# Editing a nanobody against a Vagococcus DUF771 protein

A lone tyrosine, able both to pack and to hydrogen-bond, sits in a largely helical patch of the target, a DUF771 domain-containing protein from Vagococcus. Every structure here was computed, and every verdict on binding was inferred from those models rather than measured.

Target sequence (possibly a single domain): MDLQKQFENLINESVDKRVADIEAKIVKPWVLMRDISGNLEKEARWITKHFCTTHFINLGLVKKIGGEWHFLNPEFLNYIHDVWWKEQK

Starting nanobody: QVQLVESGGGLVQAGGSLRLSCGASGTISDSTLLGWYRQASGKQRELVASILSPDSTYYADSVKGRFTISRDNAKNTVYLQMNSLKPEDTAVYYCKAYNLRVRGGGEYWGQGTQVTVSS

This is the structural model for those sequences.
Amino acid sequence: MDLQKQFENLINESVDKRVADIEAKIVKPWVLMRDISGNLEKEARWITKHFCTTHFINLGLVKKIGGEWHFLNPEFLNYIHDVWWKEQK
Amino acid sequence: QVQLVESGGGLVQAGGSLRLSCGASGTISDSTLLGWYRQASGKQRELVASILSPDSTYYADSVKGRFTISRDNAKNTVYLQMNSLKPEDTAVYYCKAYNLRVRGGGEYWGQGTQVTVSS
């Protein structure tokens, strides 16, 4: 059995975890509609209709400042991917 | 990594009150979304209330004005104060935790506590 390959996989997984932790620490706390629209591959009207709602605003995931929608990063996208999709009918 | 235990359920007459508690073991942070869900017999589980911070709460329309969610970070506990209870509130109530800072980290559920409201 190839113990060297198993050891290399363990090291690579540890490195990947550390890189992800570092990138999370430098992520900007708020992003704008263009960033969300690009990430979700949806038009701004679709995002406004589904996510710029009292639910998201009351939870602090979305807010409107100076006429522009701001999205809490990375919490907003994490909520959409891991929670919101599961709760849709 | 997080274990949730609900308590405070029971039988109560319509118009009465109950306070549910959900104690958490493990790490709960300012980025942890805590919520109460309920499931009546034969129905889908539905969100009742959620809290991220004292000023960041959500309530389903069916409970707004009657239920209050709160959290005590020192005790690692989330509460649901349920007033003016109706027979329609009869359900198993579940506590849920989700860390908003971790994608794919999973959600954690309690085992549930039964609330029965008699007419």

Numbering runs sequentially along each chain, not by an antibody scheme. That tyrosine, target Y79, initially lay against the binder's L33 and L100. CDR2 met target H55, N58 and L59, while CDR3 stretched along the helix from P74 to E87. Each step edited the binder and was compared with the working design, the best so far.

## Step 1: Y to D at position 58

Predicted affinity increased with this CDR2 edit. The tyrosine had packed against target H55 and L59. Aspartate kept that packing, reached target N58 and hydrogen-bonded to H55 and N58, while binder S50 settled against L59. A smaller side chain may have fitted this spot better. The edit entered the working design.

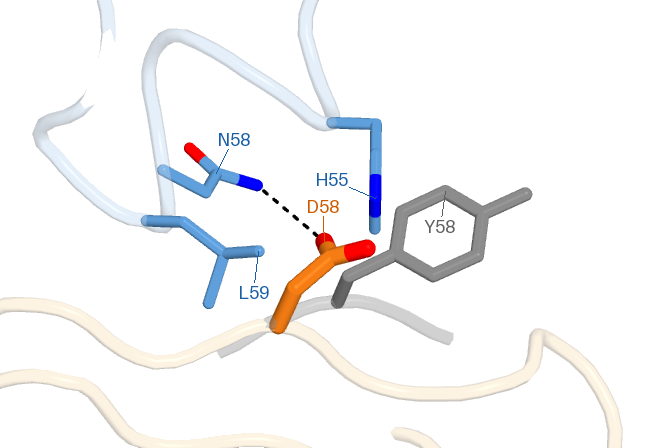
Y to D at position 58 beside target H55, N58 and L59, with the old side chain gray, the new one orange and target residues blue. Here and below, any dashes link polar atoms that lie close in one sampled model; only those that persist from model to model count as bonds in the text.

## Step 2: D to V at position 58

Valine was predicted to be tolerated, with no clear gain. It packed against target H55, N58 and L59 as aspartate had, but could not make the hydrogen bonds. Those bonds therefore seemed dispensable, at least with a compact, nonpolar replacement. The working design kept D58.

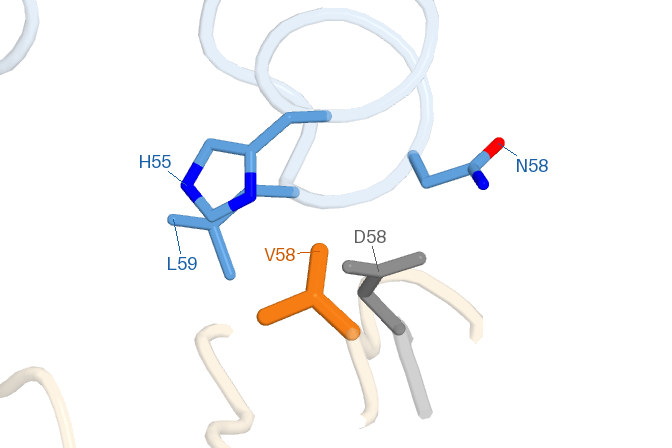
D to V at position 58, with target H55, N58 and L59.

## Step 3: D to R at position 55

Reversing this CDR2 charge was predicted to be harmless but no improvement. Both side chains only grazed target N58, probably too peripheral for charge to matter. D55 stayed.

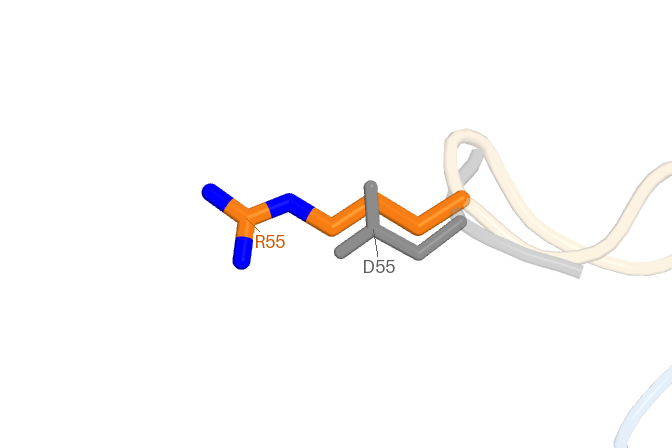
D to R at position 55, with no target residue near enough to draw.

## Step 4: S to N at position 31 and E to P at position 107

Together, these edits were predicted to boost binding greatly. In CDR1, S31 had packed against and hydrogen-bonded to target E75, which asparagine scarcely reached. In CDR3, E107 had lacked a steady partner, whereas proline packed against target V83. Binder Y98 also gained packing on N78 and Y79 and a hydrogen bond to the N78 backbone, though T57 and R101 lost backbone bonds.

Proline may have stiffened the loop and removed a negative charge near an acidic helix, but neither edit was tested alone. Both were carried forward.

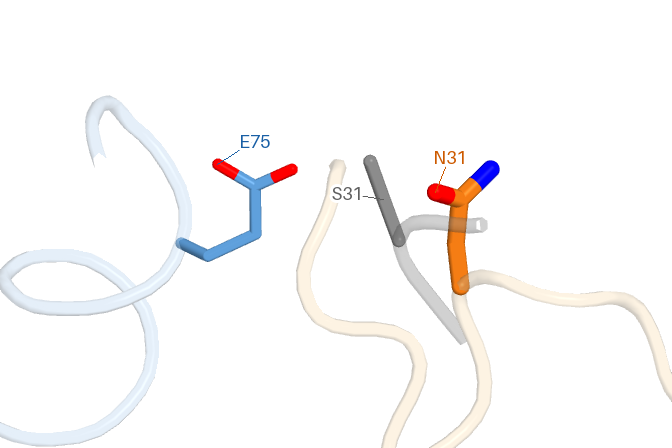
S to N at position 31, with target E75.

## Step 5: L to F at position 100 and P to T at position 107

Predicted affinity was far lower for this CDR3 pair. Phenylalanine retained leucine's packing on target E75 and Y79 and its backbone bond to N78, and also reached L61. Threonine largely gave up proline's contact with V83, and binder R103 lost the salt bridge it had been making with D82. Either edit could have been responsible, and neither was kept.

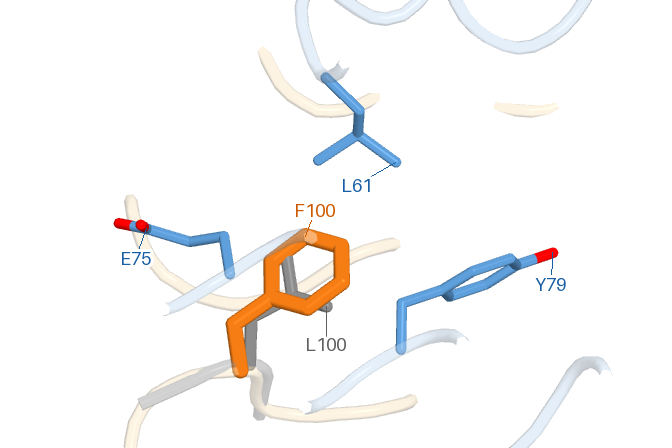
L to F at position 100, with target L61, E75 and Y79 and the old binder overlaid on the new pose.

## Step 6: D to N at position 58

This conservative edit was predicted to be highly damaging. Asparagine reproduced aspartate's hydrogen bonds and packing around target H55, N58 and L59, although binder S50 slipped off L59. Neither that loss nor the missing charge offered a sufficient explanation, since valine had been tolerated with both. D58 remained.

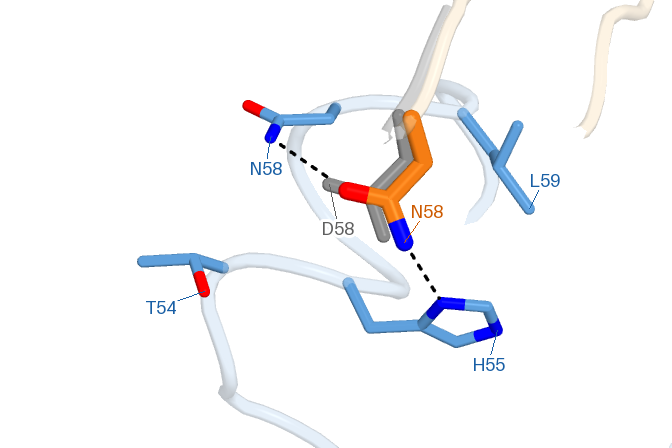
D to N at position 58, with target T54, H55, N58 and L59.

## Step 7: G to R at position 104

Arginine here in CDR3 was predicted to diminish binding sharply. Like glycine, it hydrogen-bonded to target D82 through its backbone, and its positive side chain gained no salt bridge. The unchanged contacts did not account for the drop. Glycine was retained.

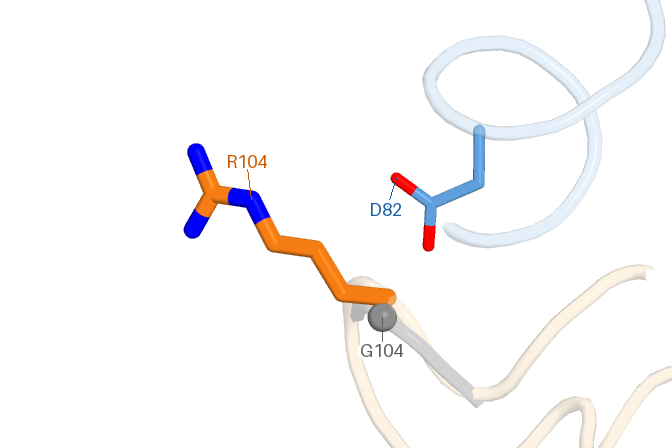
G to R at position 104, with target D82 and the old binder superposed on the new pose.

## Step 8: R to L at position 101 and V to R at position 102

Predicted affinity held roughly steady. Leucine preserved arginine's packing on target P74 and E75 but lost the salt bridge to E75. Position 102 only brushed N78 and D82 with either side chain. The bridge appeared expendable, unless shifting the positive charge along CDR3 compensated. The working design was unchanged.

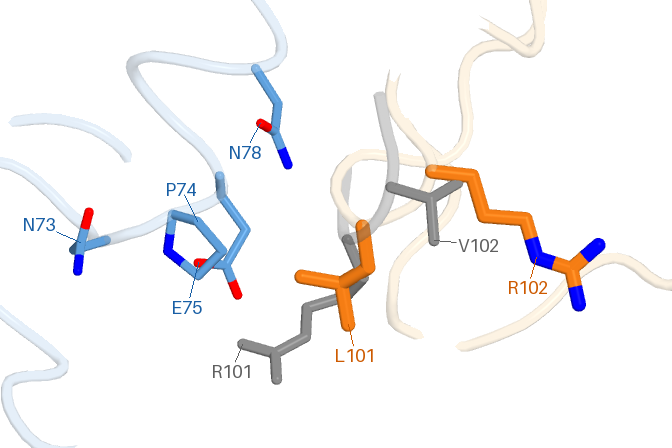
R to L at position 101 and V to R at position 102, with target N73, P74, E75 and N78.

## Step 9: G to N at position 104

Predicted affinity decreased steeply. The backbone bond to target D82 survived, but binder Y98 lost its packing on N78 and Y79 and its bond to the N78 backbone. New hydrogen bonds from binder N31 to E75 and T57 to target N58 evidently did not compensate. Asparagine may have disturbed how CDR3 sat, and it was dropped.

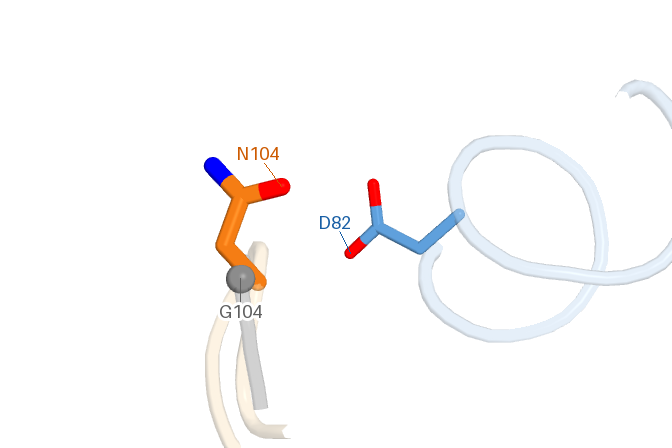
G to N at position 104, with target D82.

## Step 10: R to Y at position 103

Tyrosine was predicted to be harmful. Arginine had packed along target N78, H81 and D82 and formed a salt bridge with D82. The neutral ring still touched H81 and D82 but lost N78 and the bridge, suggesting that a long, positive side chain suited this spot. R103 stayed.

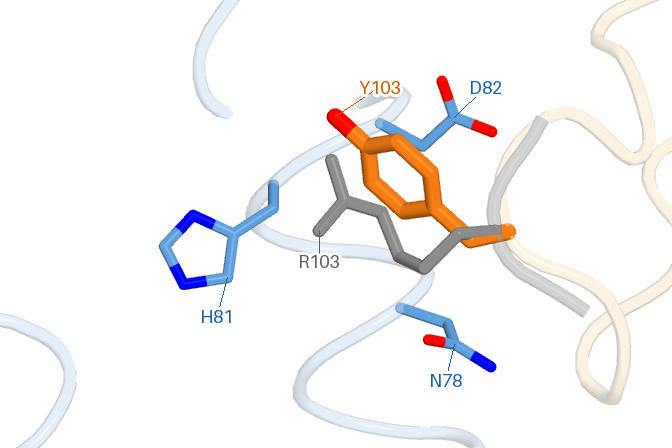
R to Y at position 103, with target N78, H81 and D82.

## Step 11: G to S at position 105

This small CDR3 edit was predicted to be helpful. Glycine and serine alike made only glancing contact with target D82, so no new interaction explained the gain. Serine, being less flexible, might have steadied the loop. It joined the working design.

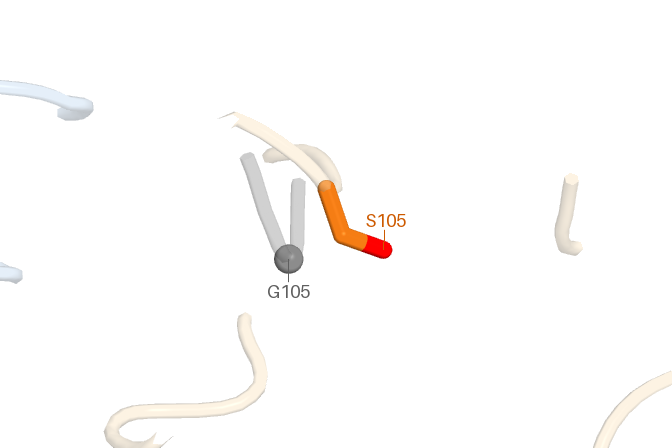
G to S at position 105, with no target residue close enough to show.

## Step 12: L to F at position 33

With phenylalanine in CDR1, predicted affinity was much lower. It packed against target L59 and Y79, just as leucine had. The contacts left the cause open, though a rigid ring may have been too bulky for this hydrophobic patch. L33 was kept.

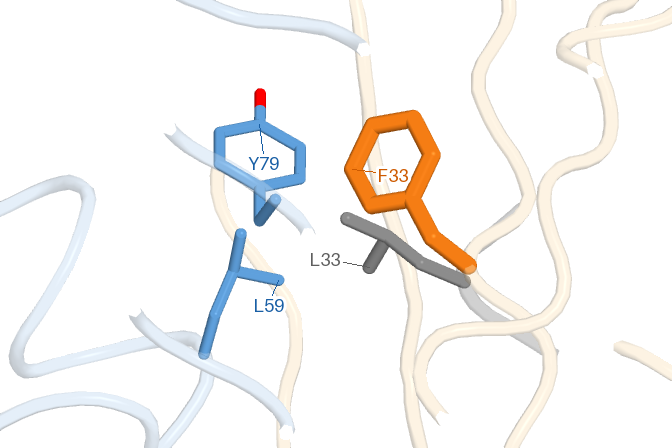
L to F at position 33, with target L59 and Y79.

## Step 13: S to N at position 50

This CDR2 edit was predicted to diminish binding. Both residues packed against target L59, but binder R103 traded its packing and salt bridge on D82 for a hydrogen bond to N78. A larger polar group beside a leucine may have nudged the binder. Serine remained.

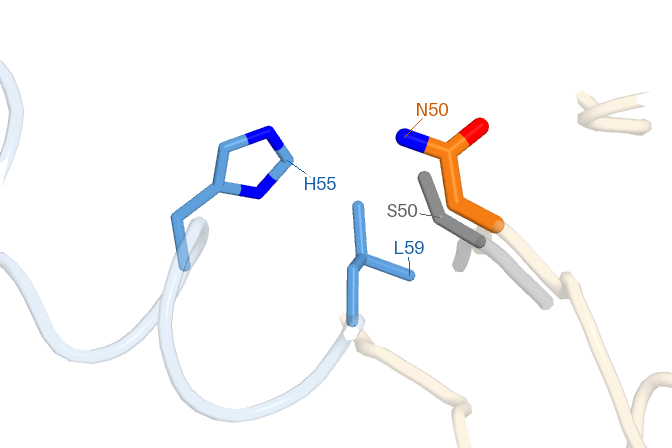
S to N at position 50, with target H55 and L59.

## Step 14: L to I at position 100

Isoleucine was predicted to be damaging. It maintained leucine's contacts with target E75, N78 and Y79 and added L61, as phenylalanine had. Binder R101 and R103 gained hydrogen bonds to N78, but R103 again lost its bridge to D82. Leucine's shape perhaps seated the loop better, and it stayed.

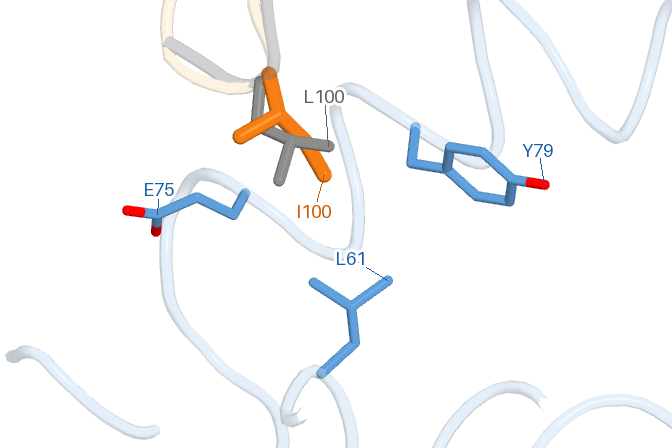
L to I at position 100, with target L61, E75 and Y79.

## Step 15: T to P at position 57

Proline in CDR2 was predicted to be very harmful. Threonine had lightly touched target N58 and L59, and proline grazed only N58. Binder S56 swapped its packing on L59 for a bond to the target N58 backbone, and R103 lost its bridge to D82. Proline, which is rigid and lacks a backbone NH, may have reshaped the loop. T57 was retained.

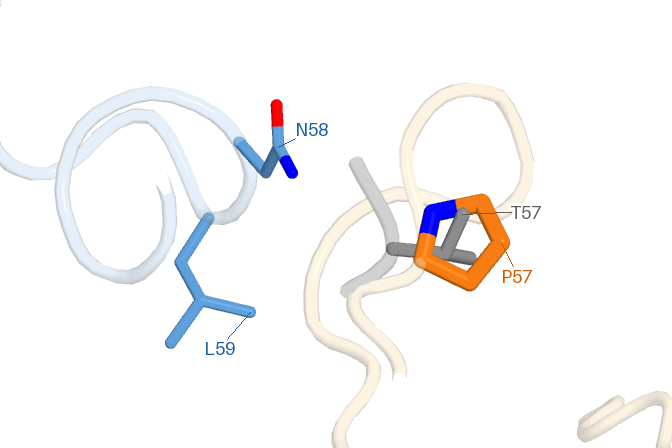
T to P at position 57, with target N58 and L59.

## Step 16: G to M at position 104

Methionine was predicted to be tolerated, without improving on glycine. It kept the backbone bond to target D82 and added no contacts. Size alone thus could not explain the arginine and asparagine results; their polarity may have mattered. G104 stayed.

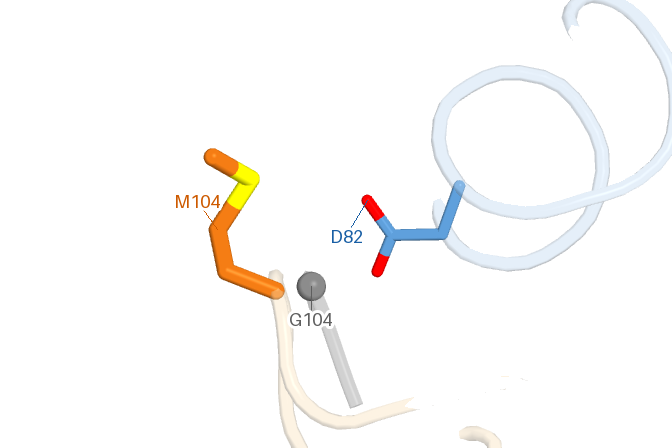
G to M at position 104, with target D82.

## What the predictions favor

The best design emerged from step 11, carrying N31, D58, S105 and P107. Its interface was confidently modelled, and its predicted affinity was far higher than at the start.

Final nanobody: QVQLVESGGGLVQAGGSLRLSCGASGTISDNTLLGWYRQASGKQRELVASILSPDSTDYADSVKGRFTISRDNAKNTVYLQMNSLKPEDTAVYYCKAYNLRVRGSGPYWGQGTQVTVSS

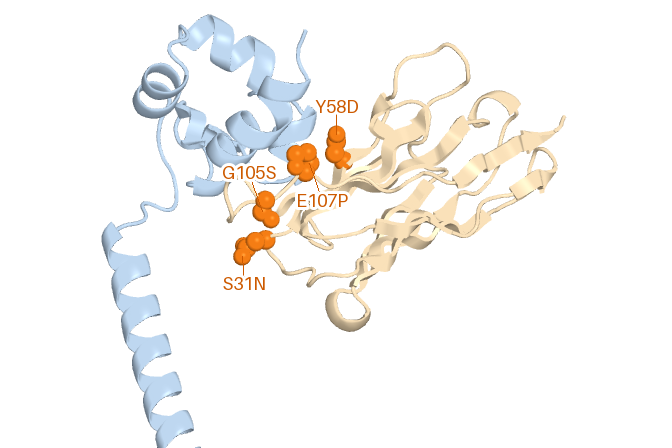
The final complex, with the target pale blue, the binder pale orange and side chains that differ from the start as orange spheres.

Around target L59 and Y79, the predictions favored modest side chains: leucine at binder positions 33 and 100, serine at 50, and aspartate or valine at 58. Along the acidic helix, they favored arginine at 103 facing D82, supported by the unedited Y98 across N78 to V83 and K96 opposite E87. Serine at 105 was preferred, as was proline at 107 together with asparagine at 31. Position 104 bonded through its backbone and accepted glycine or methionine, while 55, and 101 with 102, allowed some freedom.

The models argued against phenylalanine at 33, asparagine at 50 or 58, proline at 57, isoleucine at 100, tyrosine at 103, arginine or asparagine at 104, and F100 paired with T107. Extra contacts alone were no guide, and every variant that broke the bridge from binder R103 to target D82 had lower predicted affinity.